A lone tryptophan sits on a helix of this target, a primosomal replication protein PriB/PriC domain protein from Gammaproteobacteria, with tyrosines and charged side chains nearby. The binder set against it was an antibody Fv. Every structure and outcome here is a computer prediction, not a measurement.

Target: MRLDQIQQMIDKYVEAELAVLEGKSITFNGRNVTRENLAEIRKGREYWEERLSKVQRQQAHQNASGRFKLVRF

Starting Fv: VH: EVQLQQSGTVLARPGTSVKMSCKASGYTSTNQEIHWVKQRPGQGLEWIGSILPFLGEANYKQKFKGKAKLTAVTSASTAYMEVNSLTNEDSAVYYCTREDSDTFTLYWGQGTLVTVSA VL: DIQMTQTTSSLSASLGDRVTIGCRASQDISNYLNWYQQKPDGAVRLLIYYASNLASGVPSRFSGSGSGTHFSLTISNLEQEDIGTYFCHQDYEIPLTFGSGTKLEIK

In silico complex, binder last:
């Protein structure tokens, strides 16, 4: 999954979090989400934020490894 | 440690619908994607779509929009797929898969065989 | 959609052999390429992820290489349990797509 796709997932959870903190509800694919769900919404946002960090580190590590391999010749 | 248990074999008539289940056990998260994959006999693997179980947000490959419907019941740790208007082309093994939190690759269920015949 | 091409549909080899299975993507997918093994009973297992990382519990005789559009899976010291079909898979973007598979048989 590309970084922009992961960011889109984060944005969905942020949208849900902001709505329920304002005392509203929000619907995804027929699923109604309310302030009662705040803890699970936050877990989801944190999961996808950590995924973003892992993918960024993975890409940075690969670029360094590739440059290192090329330089040794 | 993560196990996906899929519902049993279905024998169905053309024009009917089938709803199959995928129950996750062990360590699970309702914020990890569940993907569904089709395999016809002797054929390759075809991605159908995915769902975020908690939010209920689903994505489909274009050819499966309106054909397949993905849902989830998070309290039961179970995802569902319904395939409607069955034809012979729908005879396949259907896999559910769950995203691994470390590698972001797929853990596979055992598959559900669907056979559509007159 | 990203097309994944495995030009070899079946392979027959002897125990102890080294085999290489190729996979090509129709566009640059960076390292978003995984290898799965499907056993004859239908069970599917991850072998390699992110082009070259060995999955947990997978024997070190399996290795992956490549980046961008050209990838390969190498199985060294072939064993009887390696019978099955090998699929490459891209998770760069949806729809996720798979190679057509390479069936491996042991003589």
């Amino acid at each position: 999954m590309r970084l922009d796709q992961i960011q889109q997932m984060i944005d969905k959870y942020v949208e849900a979090e902001l709505a329920v903190l304002e005392g509203k509800s929000i619907t995804f694919n027929g699923r109604n989400v309310t302030r009662e769900n705040l803890a699970e919404i936050r877990k989801g946002r944190e999961y996808w934020e950590e995924r973003l960090s892992k993918v960024q580190r993975q890409q940075a590590h690969q670029n360094a490894s590739g440059r290192f391999k090329l330089v040794r010749f | 440690e993560v196990q996906l248990q899929q519902s049993g074999t279905v024998l169905a008539r053309p024009g009917t619908s089938v709803k199959m289940s995928c129950k996750a056990s062990g360590y699970t998260s309702t914020n990890q994607e569940i993907h569904w994959v089709k395999q016809r006999p002797g054929q390759g693997l075809e991605w159908i779509g995915s769902i975020l179980p908690f939010l209920g947000e689903a994505n489909y490959k274009q050819k499966f929009k309106g054909k397949a419907k993905l849902t989830a019941v998070t309290s039961a740790s179970t995802a569902y797929m319904e395939v409607n208007s069955l034809t012979n082309e729908d005879s396949a093994v259907y896999y559910c898969t769950r995203e691994d939190s470390d590698t972001f690759t797929l853990y596979w269920g055992q598959g559900t065989l669907v056979t559509v015949s007159a | 959609d990203i097309q994944m091409t495995q030009t070899t549909s079946s392979l027959s080899a002897s125990l102890g052999d080294r085999v290489t299975i190729g996979c090509r993507a129709s566009q640059d997918i960076s390292n978003y390429l995984n290898w799965y093994q499907q056993k004859p009973d239908g069970a599917v297992r991850l072998l390699i992820y992110y082009a070259s990382n060995l999955a947990s519990g997978v024997p070190s005789r399996f290795s992956g290489s490549g980046s961008g559009t050209h990838f390969s899976l190498t199985i060294s010291n072939l064993e009887q349990e390696d019978i099955g079909t090998y699929f490459c898979h891209q998770d760069y973007e949806i729809p996720l797509t798979f190679g057509s598979g390479t069936k491996l048989e042991i003589k």

H: and L: mark the binder's heavy and light chains, each numbered sequentially, while bare residues such as that tryptophan, W48, belong to the target. A script chose the substitutions, and each design was compared with the parent, the best design up to that point.

## Design 1: CDR-H2 and CDR-L1

H:L55R/A58V with L:Y32F was predicted to be deleterious. H:L55 had lain against Y13 and F28, whereas arginine left F28 and formed a salt bridge with E40. H:V58 found no lasting partner, and L:F32, lacking a hydroxyl, lost the hydrogen bond to Q59. The new salt bridge apparently could not cover these losses.

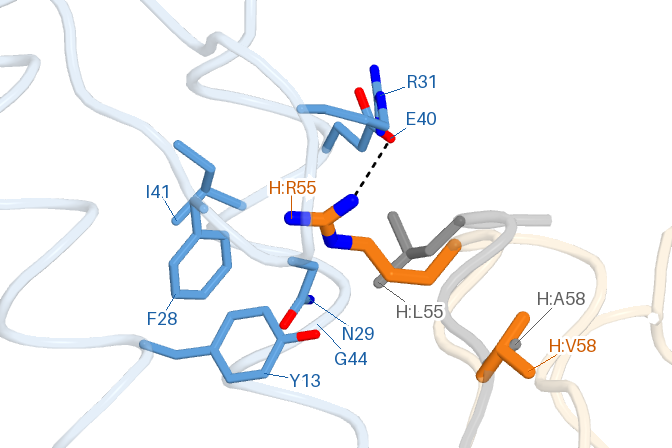
H:L55R/A58V near Y13, F28, N29 and E40, with old side chains gray, new ones orange and target residues blue. Each close-up shows one of several predicted models, with close polar atoms joined by dashes; a bond that most other predictions lack is treated as absent in the text.

## Design 2: all three heavy loops

H:Q32S/F54L/F104H ranked worse. The short H:S32 no longer reached Y47. H:L54 gave up a backbone hydrogen bond to R31 and packing against N37, E40 and I41, meeting K43 instead. H:H104 kept R51 but released K54 and V55, so any of these substitutions could have contributed.

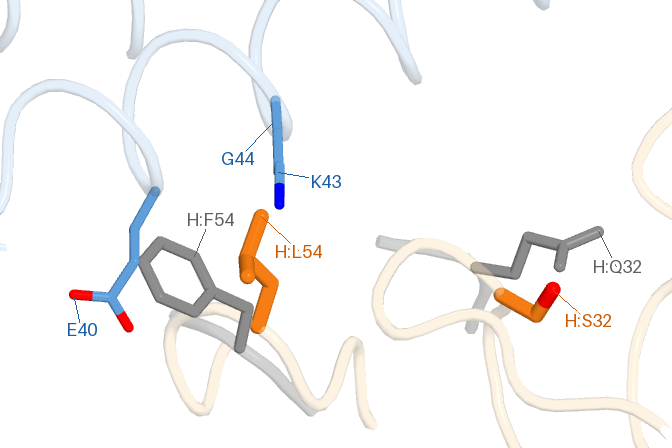
H:F54L and H:Q32S beside E40, K43 and G44.

## Design 3: proline and threonine

The predicted effect of H:L55P/D102T was negative. Proline, which constrains the backbone, rested on E40 rather than the aromatic Y13 and F28. In CDR-H3, the neutral threonine could not keep the salt bridge from H:D102 to K54.

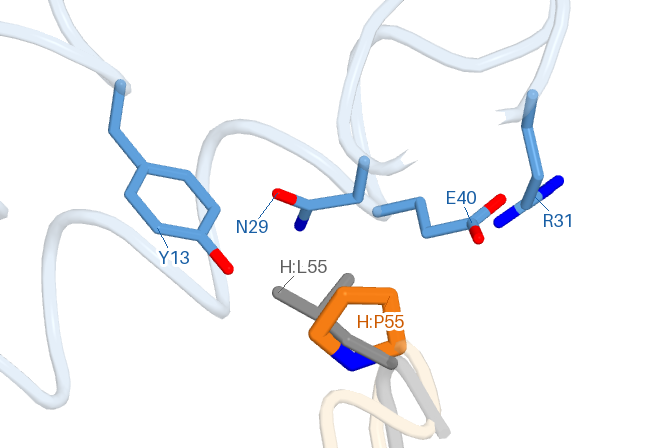
H:L55P with Y13, N29, R31 and E40.

## Design 4: CDR-H2 and CDR-L3

H:F54L with L:E93V was expected to reduce affinity. This time H:L54 kept the bond to R31 and the packing on E40 and I41, losing only N37. L:V93 still touched R2 but could not pair with its charge as glutamate had, a plausible source of the decline.

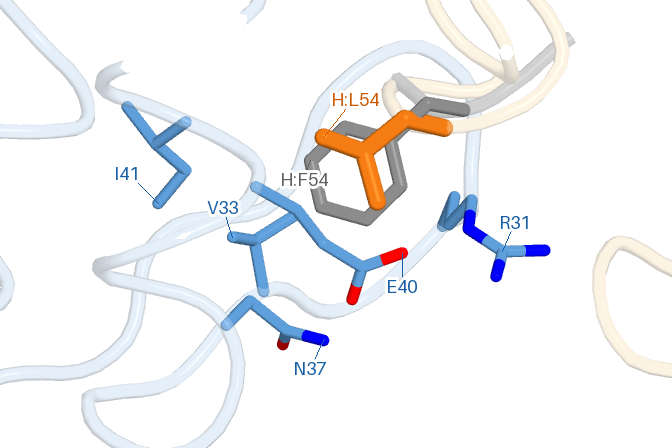
H:F54L among R31, V33, N37, E40 and I41.

## Design 5: two new charges

H:G56K with L:Y50E was predicted to be neutral, and the parent stayed. H:K56 preserved the backbone hydrogen bond to N29 and leaned on R31, while L:E50 hydrogen-bonded to Q58 where tyrosine had packed. Gains and losses elsewhere may have balanced out.

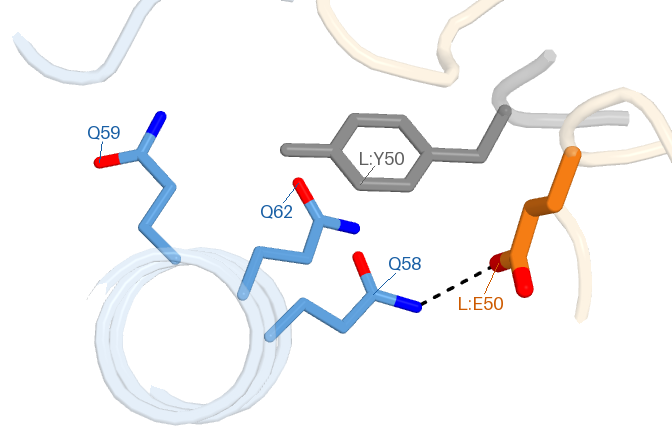
L:Y50E alongside Q58, Q59 and Q62.

## Design 6: tyrosine in CDR-L1

L:S30Y was expected to enhance affinity greatly, and it became the parent. Serine had only grazed Q62. Tyrosine spread over Q59 and Q62 and hydrogen-bonded to N63. A broad ring with a polar tip seems well suited to this amide-rich helix, offering both surface and a bonding partner.

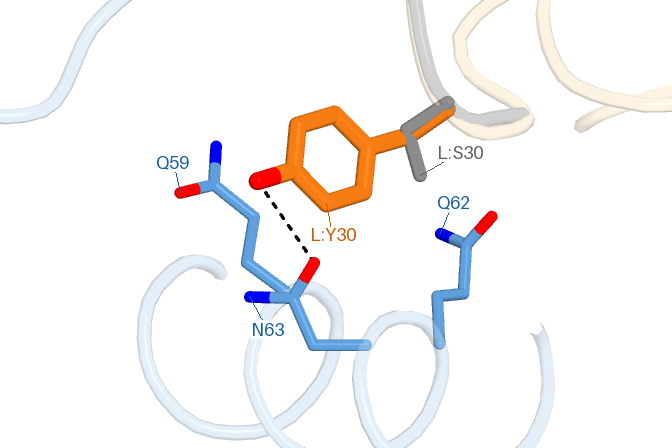
L:S30Y next to Q59, Q62 and N63.

## Design 7: CDR-H3 and CDR-L1

H:S101L with L:Y30S ranked far worse. H:L101 packed against Y47, which serine had scarcely reached, but the reversion in the light chain erased the contacts with Q59, Q62 and N63. Given design 6, the missing tyrosine was the likely cause.

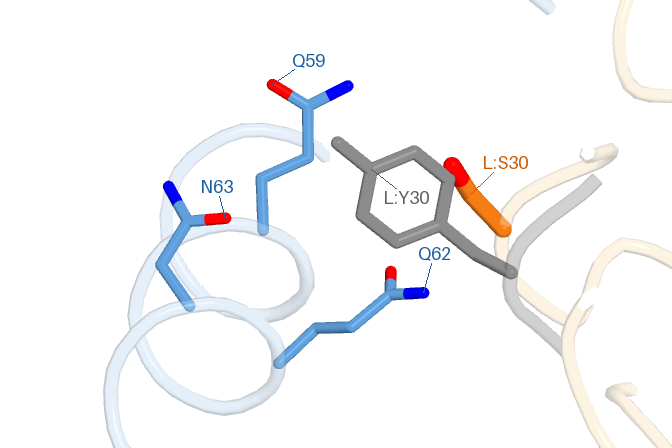
L:Y30S with Q59, Q62 and N63.

## Design 8: tryptophan in CDR-H3

H:E99W alone was predicted to be severely damaging. Glutamate had formed a salt bridge with R51, while tryptophan merely brushed Y47 and R51. The Fv shifted, and H:G56 lost its bond to N29. This spot appears to favor a compact acid over a bulky ring.

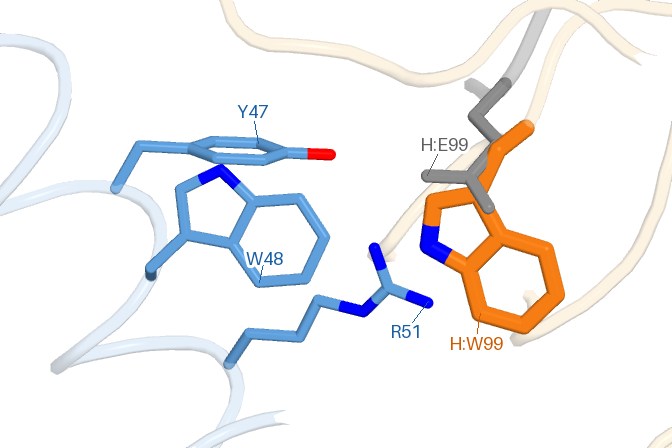
H:E99W near Y47, W48 and R51.

## Design 9: glutamine in CDR-H3

H:F104Q was predicted to be tolerated, with no clear change, and was not kept. Phenylalanine had packed against R51 and K54. Glutamine still lay along R51 and hydrogen-bonded to K54, suggesting that a polar contact could stand in for the ring.

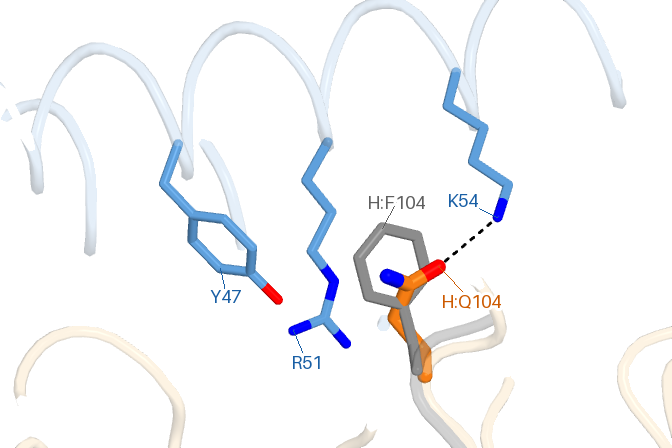
H:F104Q beside Y47, R51 and K54.

## Design 10: two leucines

H:E33L/F54L was predicted to be beneficial and was carried forward. H:L33 packed on W48 as glutamate had, but without holding a charge against the indole. H:L54 kept R31, E40 and I41 while losing V33 and N37, and nearby H:L52 gained Y13. Since H:F54L also appeared in designs 2 and 4, H:E33L is the likelier source of the gain, though it was never tested alone.

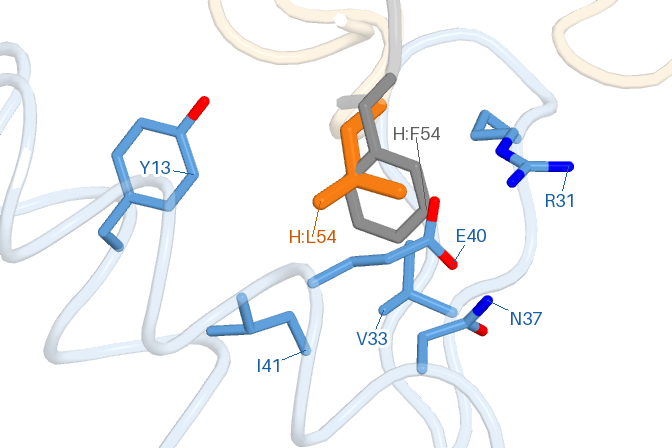
H:F54L with Y13, R31, V33, E40 and I41.

## Design 11: three loops together

The predicted effect of H:L55R/F104L with L:Y32F was strongly negative. H:R55 again paired with E40, but left K12 and F28 and came close to the similarly charged R31. H:L104 lost K54, and L:F32 could not hydrogen-bond to Q58. The Fv also moved, detaching H:N31 from Y13.

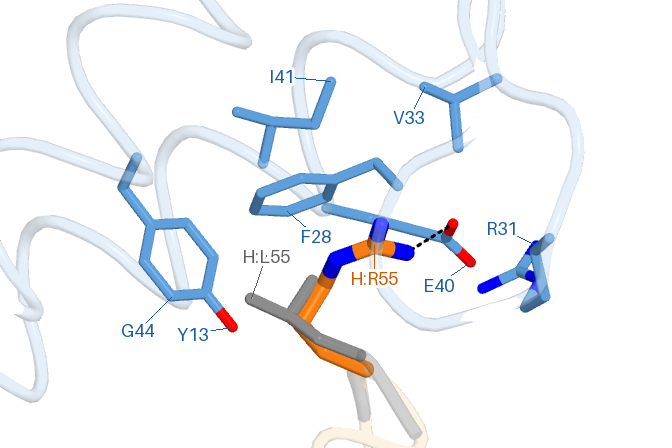
H:L55R among Y13, F28, R31 and E40.

## Design 12: CDR-H2 and CDR-H3

H:E57L/A58I/D102Q ranked better and became the parent. H:E57 had packed only on K12, whereas leucine also reached M9 and F28. H:I58 settled against N29, which alanine had hardly met, and H:Q102 retained the backbone hydrogen bond to K54. Fuller hydrophobic coverage by CDR-H2 probably helped, although no substitution was isolated.

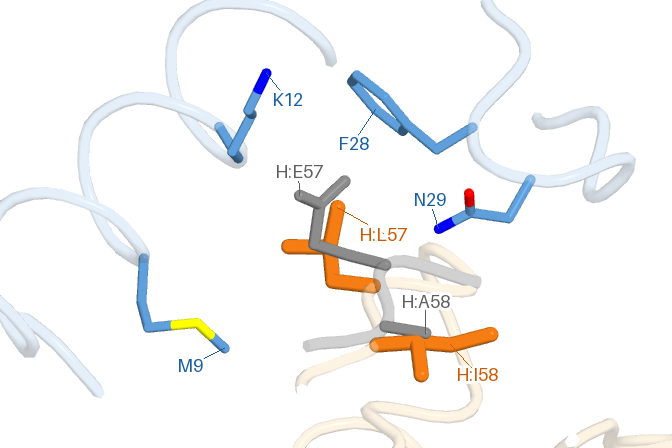
H:E57L/A58I against M9, K12, F28 and N29.

## Design 13: isoleucine and glutamate

H:L52I/D100E ranked about level with the parent, which was retained. H:I52 kept Y13 and exchanged M9 for W48, one hydrophobic neighbor for another. H:E100, like the aspartate before it, stayed at the fringe of Y47.

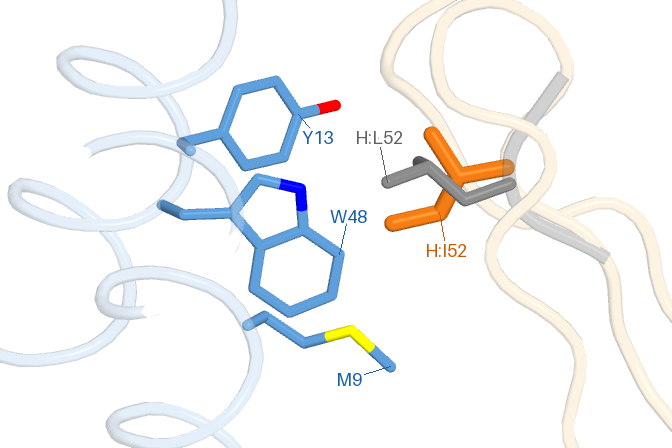
H:L52I with M9, Y13 and W48.

## Design 14: branching in CDR-H2

H:L55V/L57I was expected to reduce affinity. H:V55 lost V33, H:I57 lost F28, and the loop's backbone hydrogen bonds to R31 and N29 disappeared. Side chains that branch close to the backbone may fit this loop less well than leucine.

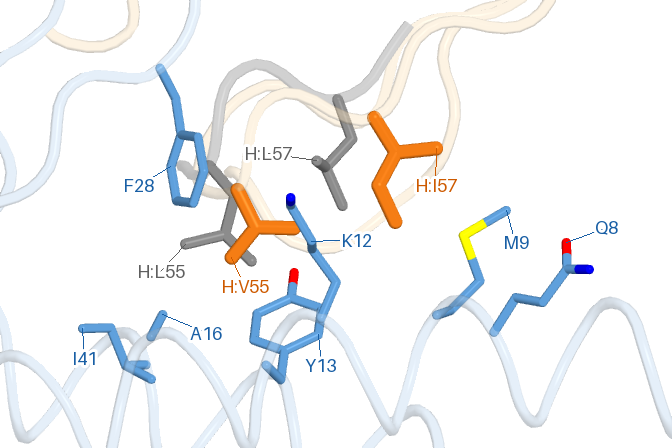
H:L55V/L57I near M9, K12, Y13 and F28.

## Design 15: basic side chains

H:L33R/L57K/E99R was predicted to be highly deleterious. No reliable complex emerged, so the new contacts are unknown. The parent's residues had met W48, the M9/K12/F28 patch and R51, respectively. Lost hydrophobic packing and repulsion from K12 and R51 are reasonable guesses.

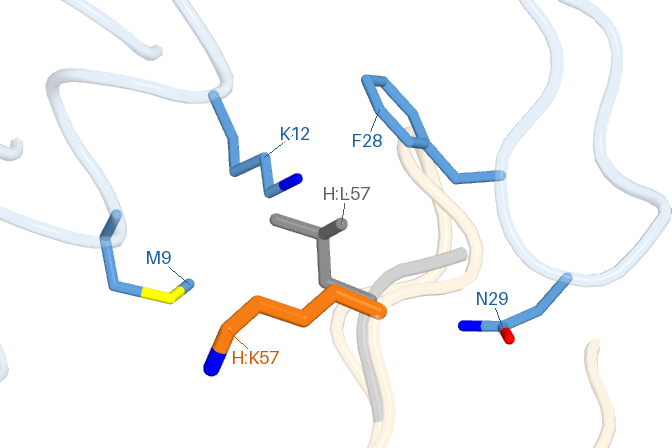
H:L57K laid onto the parent's pose beside M9, K12, F28 and N29.

## Design 16: CDR-H1 and CDR-H3

H:N31D/L33F/F104L ranked far below the parent. H:N31 had hydrogen-bonded to Y13 and the backbone of E40, and through its own backbone to W48. Aspartate kept only a faint touch on Y13, perhaps because it lacks the amide donor and brings a charge near E40. H:F33 added M9 to its contact with W48, while H:L104 lost Y47.

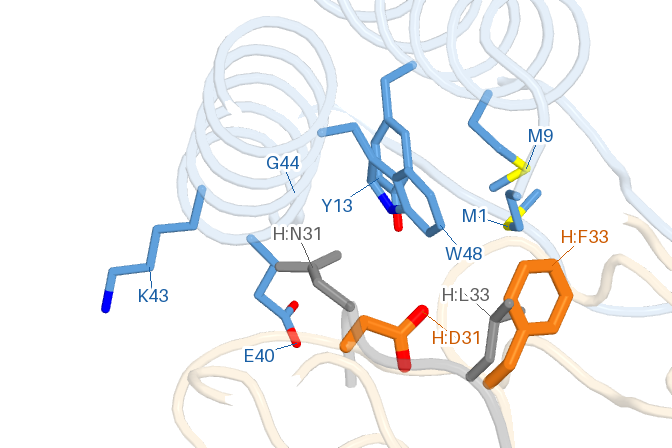
H:N31D/L33F with M9, Y13, E40, G44 and W48.

## Design 17: CDR-H3 and CDR-L3

H:D100K with L:D91T/Y92L was expected to reduce affinity sharply. In the parent, L:D91 and L:Y92 had paired backbone to backbone with the target's N-terminus, and the tyrosine had packed on R2. H:D100 had made little contact. The variant could not be placed with confidence, so contacts cannot explain the result.

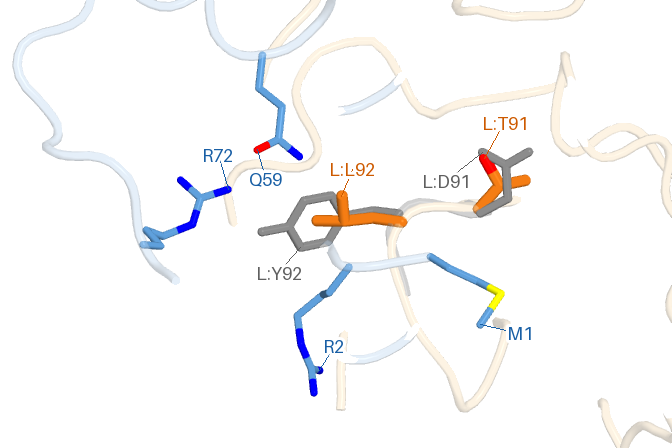
L:D91T/Y92L laid onto the parent's pose near M1, R2, Q59 and R72.

## The resulting Fv

Design 12 was the best overall, carrying H:E33L/F54L/E57L/A58I/D102Q and L:S30Y. It ranked far better than the start, with a confidently modelled interface.

Final Fv: VH: EVQLQQSGTVLARPGTSVKMSCKASGYTSTNQLIHWVKQRPGQGLEWIGSILPLLGLINYKQKFKGKAKLTAVTSASTAYMEVNSLTNEDSAVYYCTREDSQTFTLYWGQGTLVTVSA VL: DIQMTQTTSSLSASLGDRVTIGCRASQDIYNYLNWYQQKPDGAVRLLIYYASNLASGVPSRFSGSGSGTHFSLTISNLEQEDIGTYFCHQDYEIPLTFGSGTKLEIK

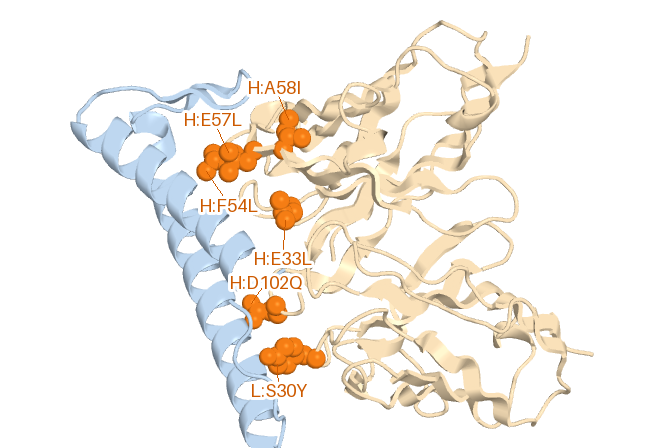
The whole final complex, with the target pale blue, the binder pale orange and the changed side chains as orange spheres.

## What the target wants

The predictions favor hydrophobic coverage of M9, Y13, F28 and W48, supplied here by leucines at H:33, H:52, H:55 and H:57. CDR-H2 should also keep its backbone hydrogen bonds to N29 and R31. Every design that replaced H:L55 ranked worse, though each carried other changes.

Around that patch, they favor matched polar groups: an amide at H:31 for Y13 and the E40 backbone, an acid at H:99 for R51, and probably another at L:93 for R2, beside CDR-L3's backbone pairing with the N-terminus. The helix from Q58 to N63 suits tyrosine, most clearly at L:30 and probably at L:32. H:104 accepted phenylalanine or glutamine.

The predictions argue against a bulky ring in place of H:E99 and, less directly, against basic side chains facing the hydrophobic patch or R51, or removing a hydrogen-bonding group for the sake of extra packing.